The target is the PTS lactose/cellobiose transporter subunit IIA from Symbiopectobacterium.

Target sequence: MVKAEEAAMEILVNADESRSLCLEALQAARHGQVEQANALMTSADRFARVAHQVQTQLVARETVVPMTSIMAHAQDHLMTSLLVRELANEMLHLYQR

Starting nanobody, numbered sequentially rather than by an antibody scheme: QLQLVESGGGLVQAGGSLRLSCTASGSTARMGWFRQGPGKEREFVASISVRNGITYYVDSVKGRFTISRDNAKNTLYLQMNSLKSEDTAVYYCAAYTVTRDESYLHWGKGTRVTVSS

The two are predicted to dock like this:
Amino acid sequence: MVKAEEAAMEILVNADESRSLCLEALQAARHGQVEQANALMTSADRFARVAHQVQTQLVARETVVPMTSIMAHAQDHLMTSLLVRELANEMLHLYQR
Amino acid sequence: QLQLVESGGGLVQAGGSLRLSCTASGSTARMGWFRQGPGKEREFVASISVRNGITYYVDSVKGRFTISRDNAKNTLYLQMNSLKSEDTAVYYCAAYTVTRDESYLHWGKGTRVTVSS
């Protein structure tokens, strides 16, 4: 069982990395580097899935998950990273036009 | 293998201060401090993102503890002020490393802090 605070740190690390890779992918696409942009998005997707899986496993295994300040921050970063990923994907399609 | 070496623990009277250090042997994505008091489970104290410097603290240490990092030295610090007996614990440095596809959590050996009344 992963303690809630360790889970929060794991969520943060993976969500932040996913967001950074999404932003790097947009920069690559802006410079015409489509294959690099797609590879960066694939890597970003893996980190986003890990962050979400950690949250999902914690909720599934525990009847009560404490909402500590670090856990609230982790949730915020997870949700924003998922949004950035969705937007980055749409923006990449615009560059391919 | 990432190595984390803590230092700075010791005996201090209530109201006093200590500064803990943790040196990492390589690059990290996020670092933090956990502590384990006598007969208690390990608990989160503070963390800092290496990329953007954003910090988080458990409520019981806010305003008293400051986490910081010297990026050039790969060294994490915890400045502990206004120490209380309940801060007595073994303090552990924790760090996440990130590869292309995965993240890994690493722990130091710990440094003991004893706060006497």

All structures and effects on binding described here are computed predictions, not laboratory measurements.

What is the expected affinity change when the binder carries V98L? An increase. The binder's Val98 rests against the target's Phe47, while the longer leucine keeps that contact and also reaches Val13 and Glu17, probably filling the space between them better. The binder's Tyr56 also picks up the target's Leu12. This design becomes the baseline, the best so far, on which further mutations are made.

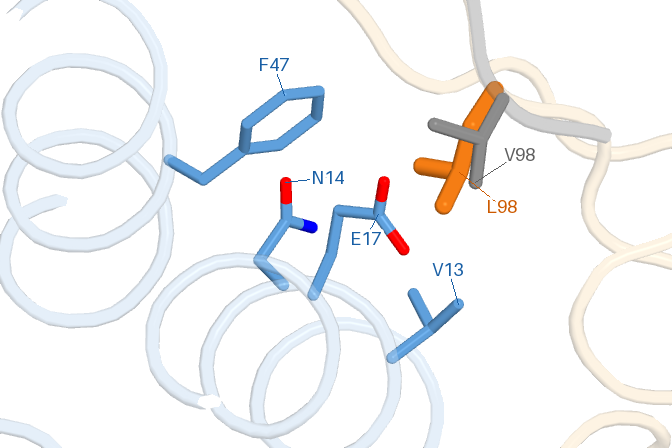
V98L, with the old side chain in gray, the new one in orange, and the target's Val13, Asn14, Glu17 and Phe47 in blue. Throughout, dashed lines are the polar contacts of just the one model drawn; a bond that most other predictions lack is treated as absent in the text.

Does L105I improve predicted recognition of the target? No, recognition worsens sharply. The binder's Leu105 only grazes the target's Glu6, yet with isoleucine no reliable complex is modelled. So faint a contact does not explain so large a loss.

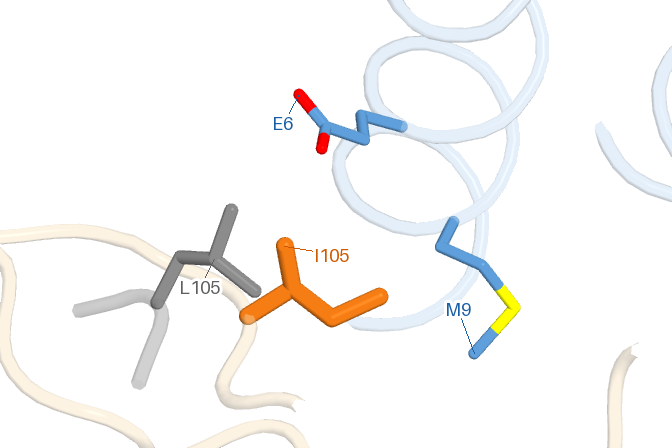
L105I beside the target's Glu6 and Met9.

Is the L98Q design predicted to bind more strongly than the baseline? No, far more weakly. Leu98 lies against the target's Val13, Glu17 and Phe47, whereas the glutamine design cannot be placed with confidence. A polar amide probably suits this largely hydrophobic patch poorly.

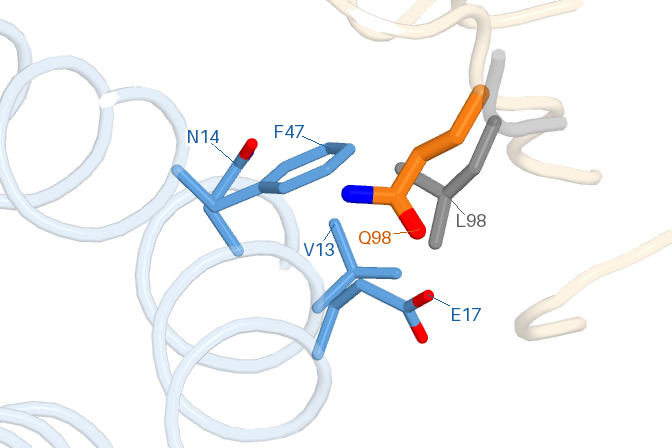
L98Q, laid onto the baseline's pose, near the target's Val13, Asn14, Glu17 and Phe47.

How is affinity expected to change with S103Q? It falls steeply. The binder's Ser103 hydrogen-bonds to the target's Asn14, and with glutamine the binding mode becomes uncertain. Glutamine can form hydrogen bonds too, but may be too long to make this one.

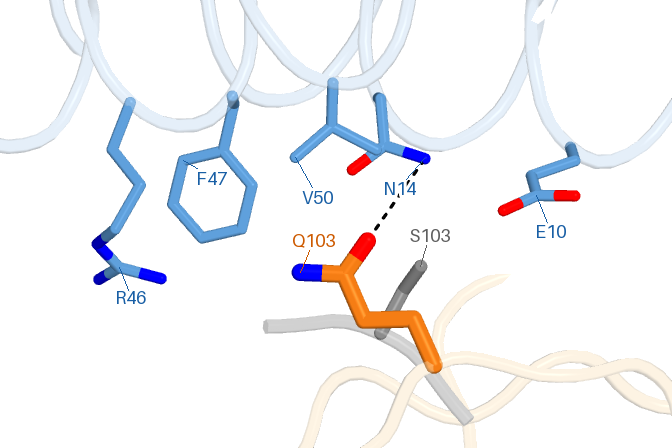
S103Q among the target's Glu10, Asn14, Arg46, Phe47 and Val50.

Does D101T confer better modelled recognition? No, much worse. The binder's Asp101 leans on the target's Arg46 and forms a salt bridge with it, while the threonine design has no dependable placement. Removing the negative charge next to that arginine is a plausible cause.

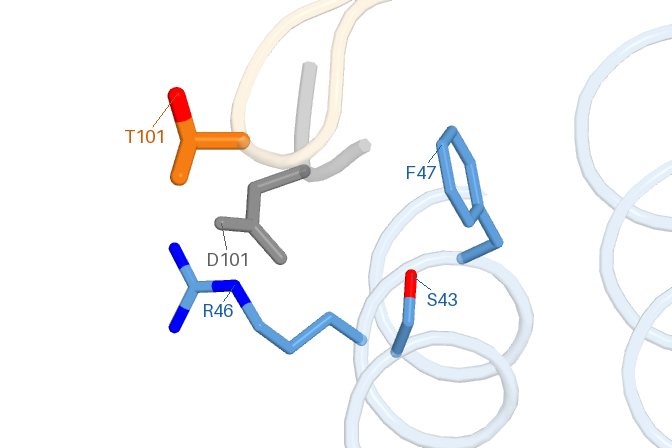
D101T, laid onto the baseline's pose, with the target's Ser43, Arg46 and Phe47.

Is S49T/Y96S a stronger binder in the predictions? No, it is much weaker, with no convincing complex. In the baseline, Ser49 just brushes the target's Asp16, while Tyr96 covers the target's Met9, Glu10 and Val13 and hydrogen-bonds to the backbone of Glu6. Losing the ring could well be costly, but the two mutations cannot be judged separately.

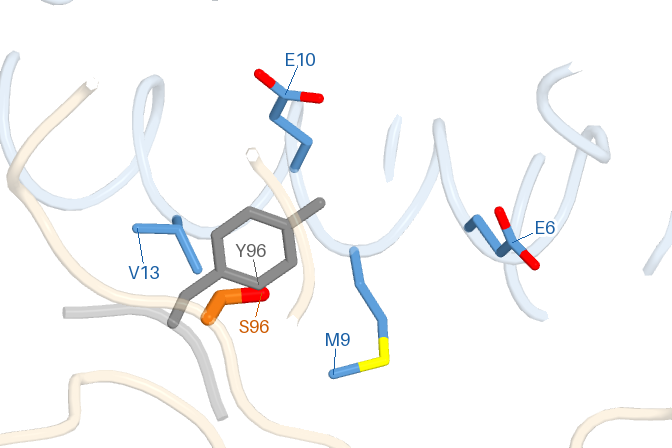
Y96S facing the target's Glu6, Met9, Glu10 and Val13.

What should L98M do to computed affinity? It lowers it greatly. Leucine's fit against the target's Val13, Glu17 and Phe47 gives way to an uncertain pose. Methionine is also hydrophobic, but unbranched and more flexible, which suggests that shape matters here as well.

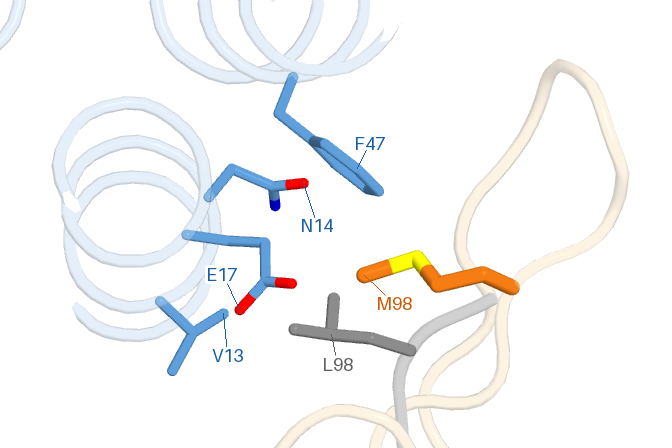
L98M with the target's Val13, Asn14, Glu17 and Phe47.

Is T99M expected to improve recognition? No, recognition worsens. The binder's Thr99 lightly touches the target's Phe47, and methionine finds no lasting partner. The cost may be indirect: the binder's Arg51 loses its hydrogen bond to the target's Ser20, and Tyr56 comes away from the target's Ile70.

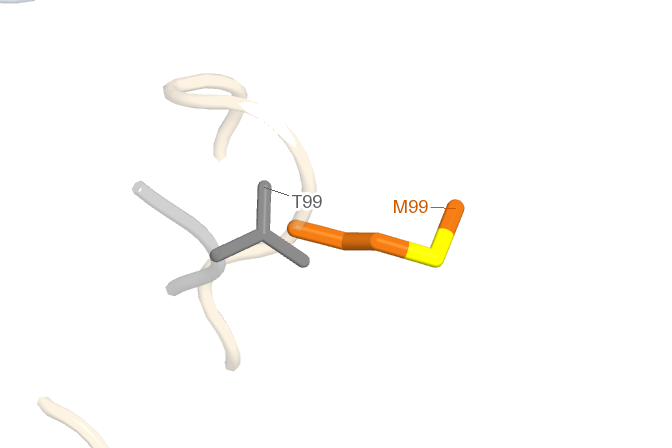
T99M, with no target residue close enough to be drawn.

Does R30Q/L98Y bind more tightly than the baseline when modelled? No, far less tightly, and no trustworthy pose emerges. The binder's Arg30 stretches over the target's Met9, Leu12 and Val13 and forms a salt bridge with Asp16, which neutral glutamine cannot do. Tyrosine may also be too bulky for the space that Leu98 fills beside the target's Phe47. Either mutation, or both, could be responsible.

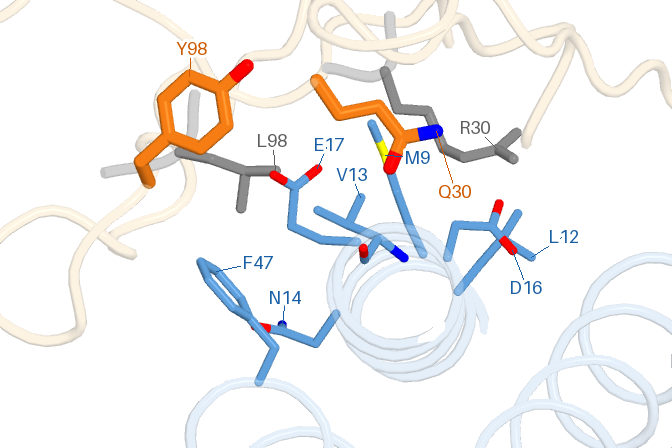
R30Q/L98Y with target residues including Met9, Val13, Asp16 and Phe47.

What affinity change is expected from L98D? A large decrease, with the binder no longer reliably positioned. Aspartate would put a negative charge where leucine meets the target's Val13, Phe47 and acidic Glu17, probably trading hydrophobic contact for repulsion.

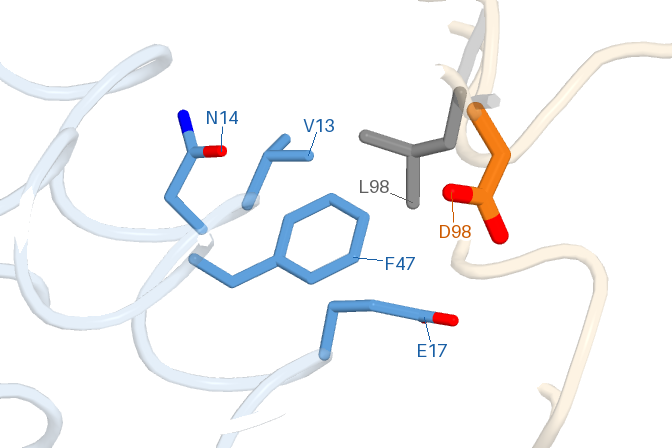
L98D near the target's Val13, Asn14, Glu17 and Phe47.

Does S47F help the binder recognize its target in the predictions? No, recognition is far worse. The binder's small Ser47 sits against the target's Met9, and with phenylalanine there is no clear bound arrangement. A rigid ring may be hard to accommodate here. The baseline still carries V98L alone.

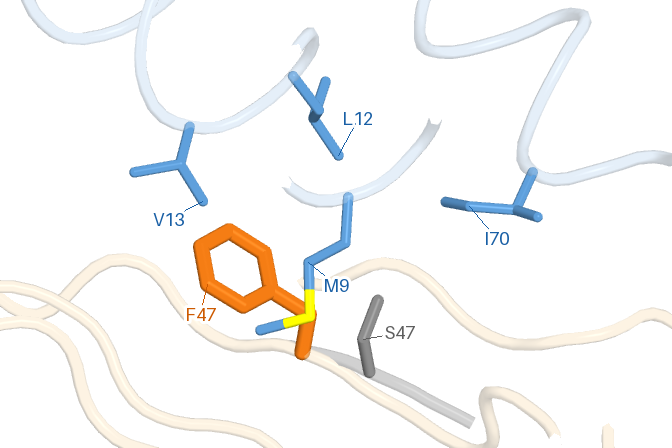
S47F beside the target's Met9, Leu12, Val13 and Ile70.

Is the I54E design a stronger predicted binder than the baseline? Yes, much stronger. The binder's Ile54 hardly reaches the target's His77, whereas glutamate lies against it and hydrogen-bonds to His73. Nearby, the binder's Tyr56 settles onto the target's Ser69, hydrogen-bonding to its side chain and backbone.

These polar contacts seem to outweigh several costs. Glu54 sits near the like charge of the target's Asp16, and the binder gives up Arg51's hydrogen bond to Ser20, Tyr56's contact with Leu12 and Asp101's salt bridge to Arg46. That bridge thus appears dispensable here, so its loss may not fully explain D101T. I54E joins V98L in the baseline.

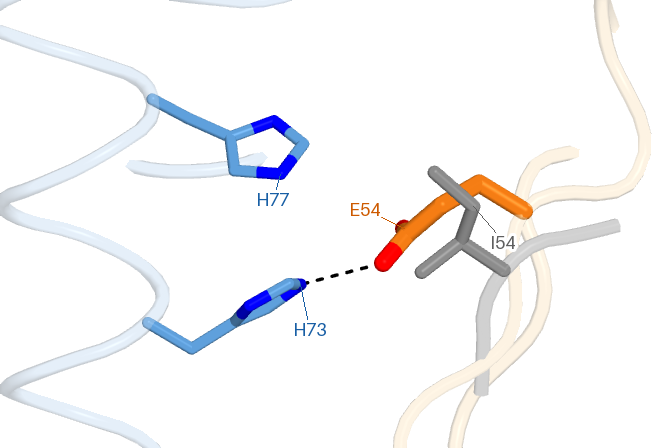
I54E with the target's His73 and His77.

What is the expected affinity change for G32M? A decrease. The binder's Gly32 has no stable contact, while methionine reaches the target's Met9. The binder also gains a salt bridge from Arg42 to Glu6, and hydrogen bonds from Arg51 to Ser20 and from Tyr96 to the Glu10 backbone. However, its Arg30, Phe34 and Ser103 stop packing against the target's Val13, Met9 and Glu10, respectively. The lost packing may matter more than the gains, and the baseline stays as it is.

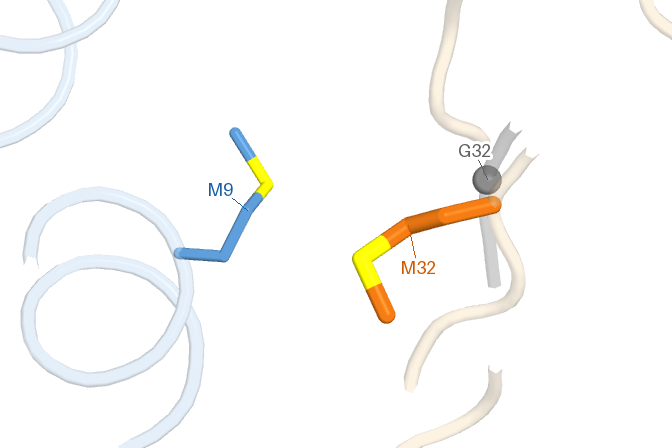
G32M next to the target's Met9.

Does L98S confer improved recognition in the modelled complex? No, recognition worsens greatly. Where leucine covers the target's Val13, Glu17 and Phe47, serine only skims the latter two, and is probably too small and polar to fill the space. The binder's Ser103 also loses its hold on the target's Glu10, and Tyr96 its hydrogen bond to the target's backbone at Glu6.

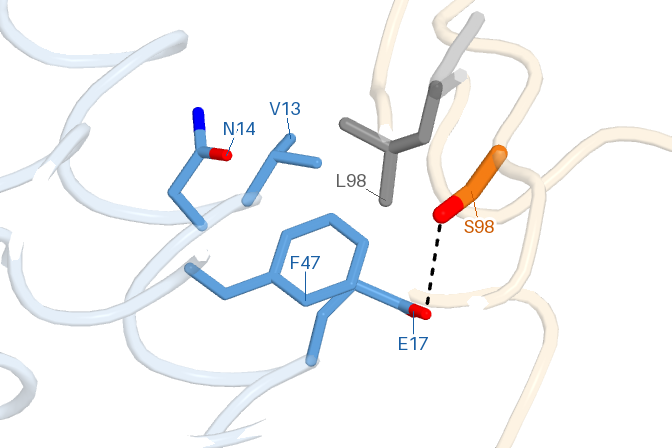
L98S with the target's Val13, Asn14, Glu17 and Phe47.

Is E54R/T99Q expected to be stronger than the baseline? No, far weaker, and its placement is unreliable. Arginine reverses the charge of Glu54, which engages the target's His73 and His77, while glutamine replaces a threonine in marginal contact with the target's Phe47. Disrupting the histidine contacts is a plausible cause, but T99M suggests that position 99 is sensitive too, so neither mutation can be singled out.

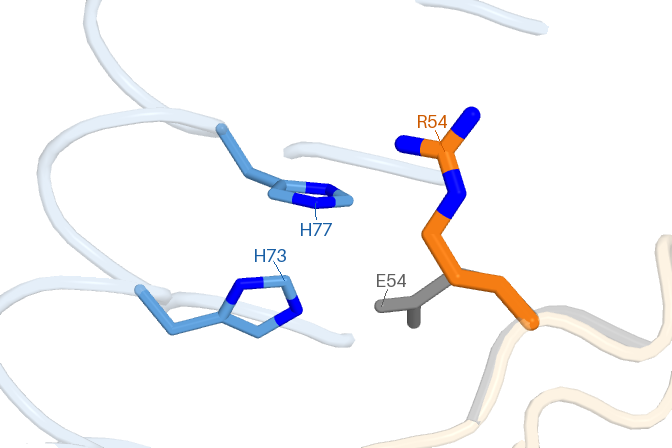
E54R, laid onto the baseline's pose, near the target's His73 and His77.

How does predicted affinity respond to G32M/Y96F? It increases. Phe96 keeps tyrosine's packing against the target's Met9, Glu10 and Val13, but lacks the hydroxyl that bonds to the Glu6 backbone. Met32 again reaches the target's Met9 as the binder's Phe34 leaves it. The binder's Tyr56 exchanges its hydrogen bond to the target's Ser69 side chain for one to the Ile70 backbone.

Because G32M alone does worse on the same baseline, Y96F makes the difference, at least with Met32 present. Perhaps removing the hydroxyl lets the ring and the methionine share the surface around Met9, though Y96F is not tested by itself. Both mutations enter the baseline.

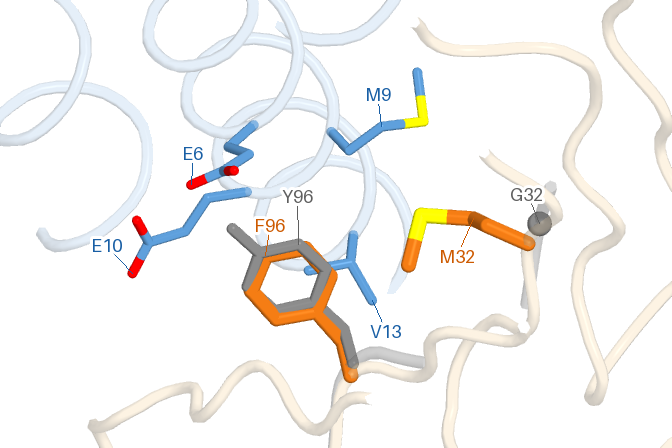
G32M/Y96F with the target's Glu6, Met9, Glu10 and Val13.

Does S47Y improve computed recognition? No, recognition worsens. The binder's Ser47 now only brushes the target's Met9, whereas tyrosine spreads over Met9, Leu12 and Val13. The binder's Arg30 loses the target's Leu12 and shifts its salt bridge from Asp16 to Glu17. Tyr56 gains contacts with the target's Leu12 and His77, and Glu54 is no longer close to Asp16, but this apparently does not compensate. As may also happen with S47F, the ring seems to compete for surface that Arg30 already uses.

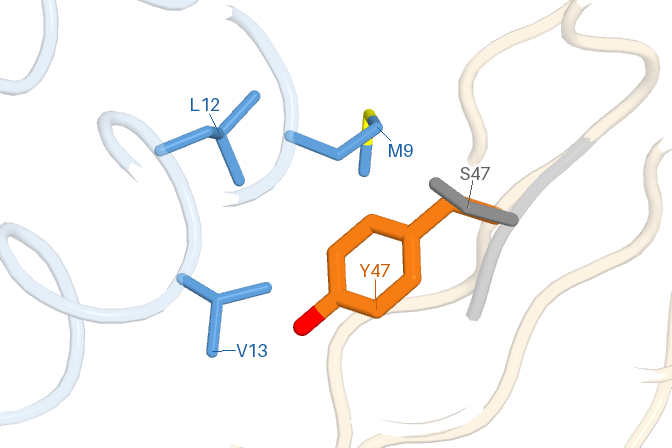
S47Y against the target's Met9, Leu12 and Val13.

The best design overall is therefore G32M/I54E/Y96F/V98L, which has a confidently modelled interface and is predicted to bind far better than the starting nanobody.

Final sequence: QLQLVESGGGLVQAGGSLRLSCTASGSTARMMWFRQGPGKEREFVASISVRNGETYYVDSVKGRFTISRDNAKNTLYLQMNSLKSEDTAVYYCAAFTLTRDESYLHWGKGTRVTVSS

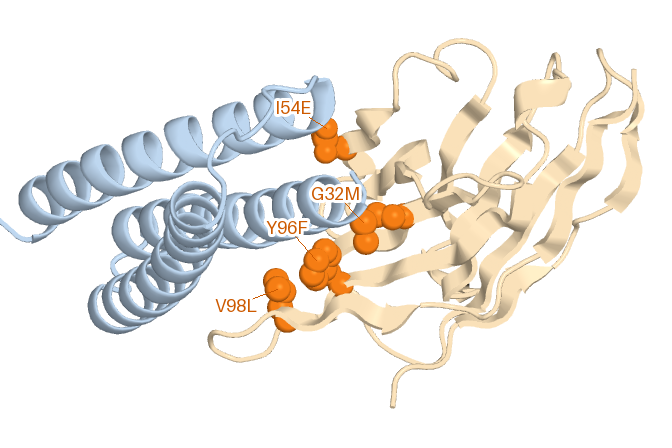
The whole final complex, with the target in pale blue, the binder in pale orange and the side chains of G32M/I54E/Y96F/V98L as orange spheres.

What, then, does this target want from a binder? The predictions favor well-fitted hydrophobic cover for its helical surface around Met9, Val13 and Phe47. On the binder, that means an aromatic ring at 96, with methionine at 32 favored only alongside Phe96, and leucine at 98, which outperforms valine, methionine, glutamine, aspartate and serine. The binder's Phe44 extends this cover to the target's Glu5 and Ile70, while its Phe34, Leu105 and Trp107 gather around the target's Glu6.

Around that core, the predictions favor specific polar partners, most clearly glutamate at binder position 54 for the target's His73. In the best design, the binder's Tyr56 also bonds to the target's backbone at Ser69 and Ile70, its Arg30 pairs with Asp16, its Arg51 with Glu17 and Glu24, and its small Ser103 with Glu10 and Asn14. The predictions argue against aromatic rings at binder position 47, and against T99M, D101T, S103Q and even the conservative L105I. An added contact is best judged by what it displaces as well as by what it touches.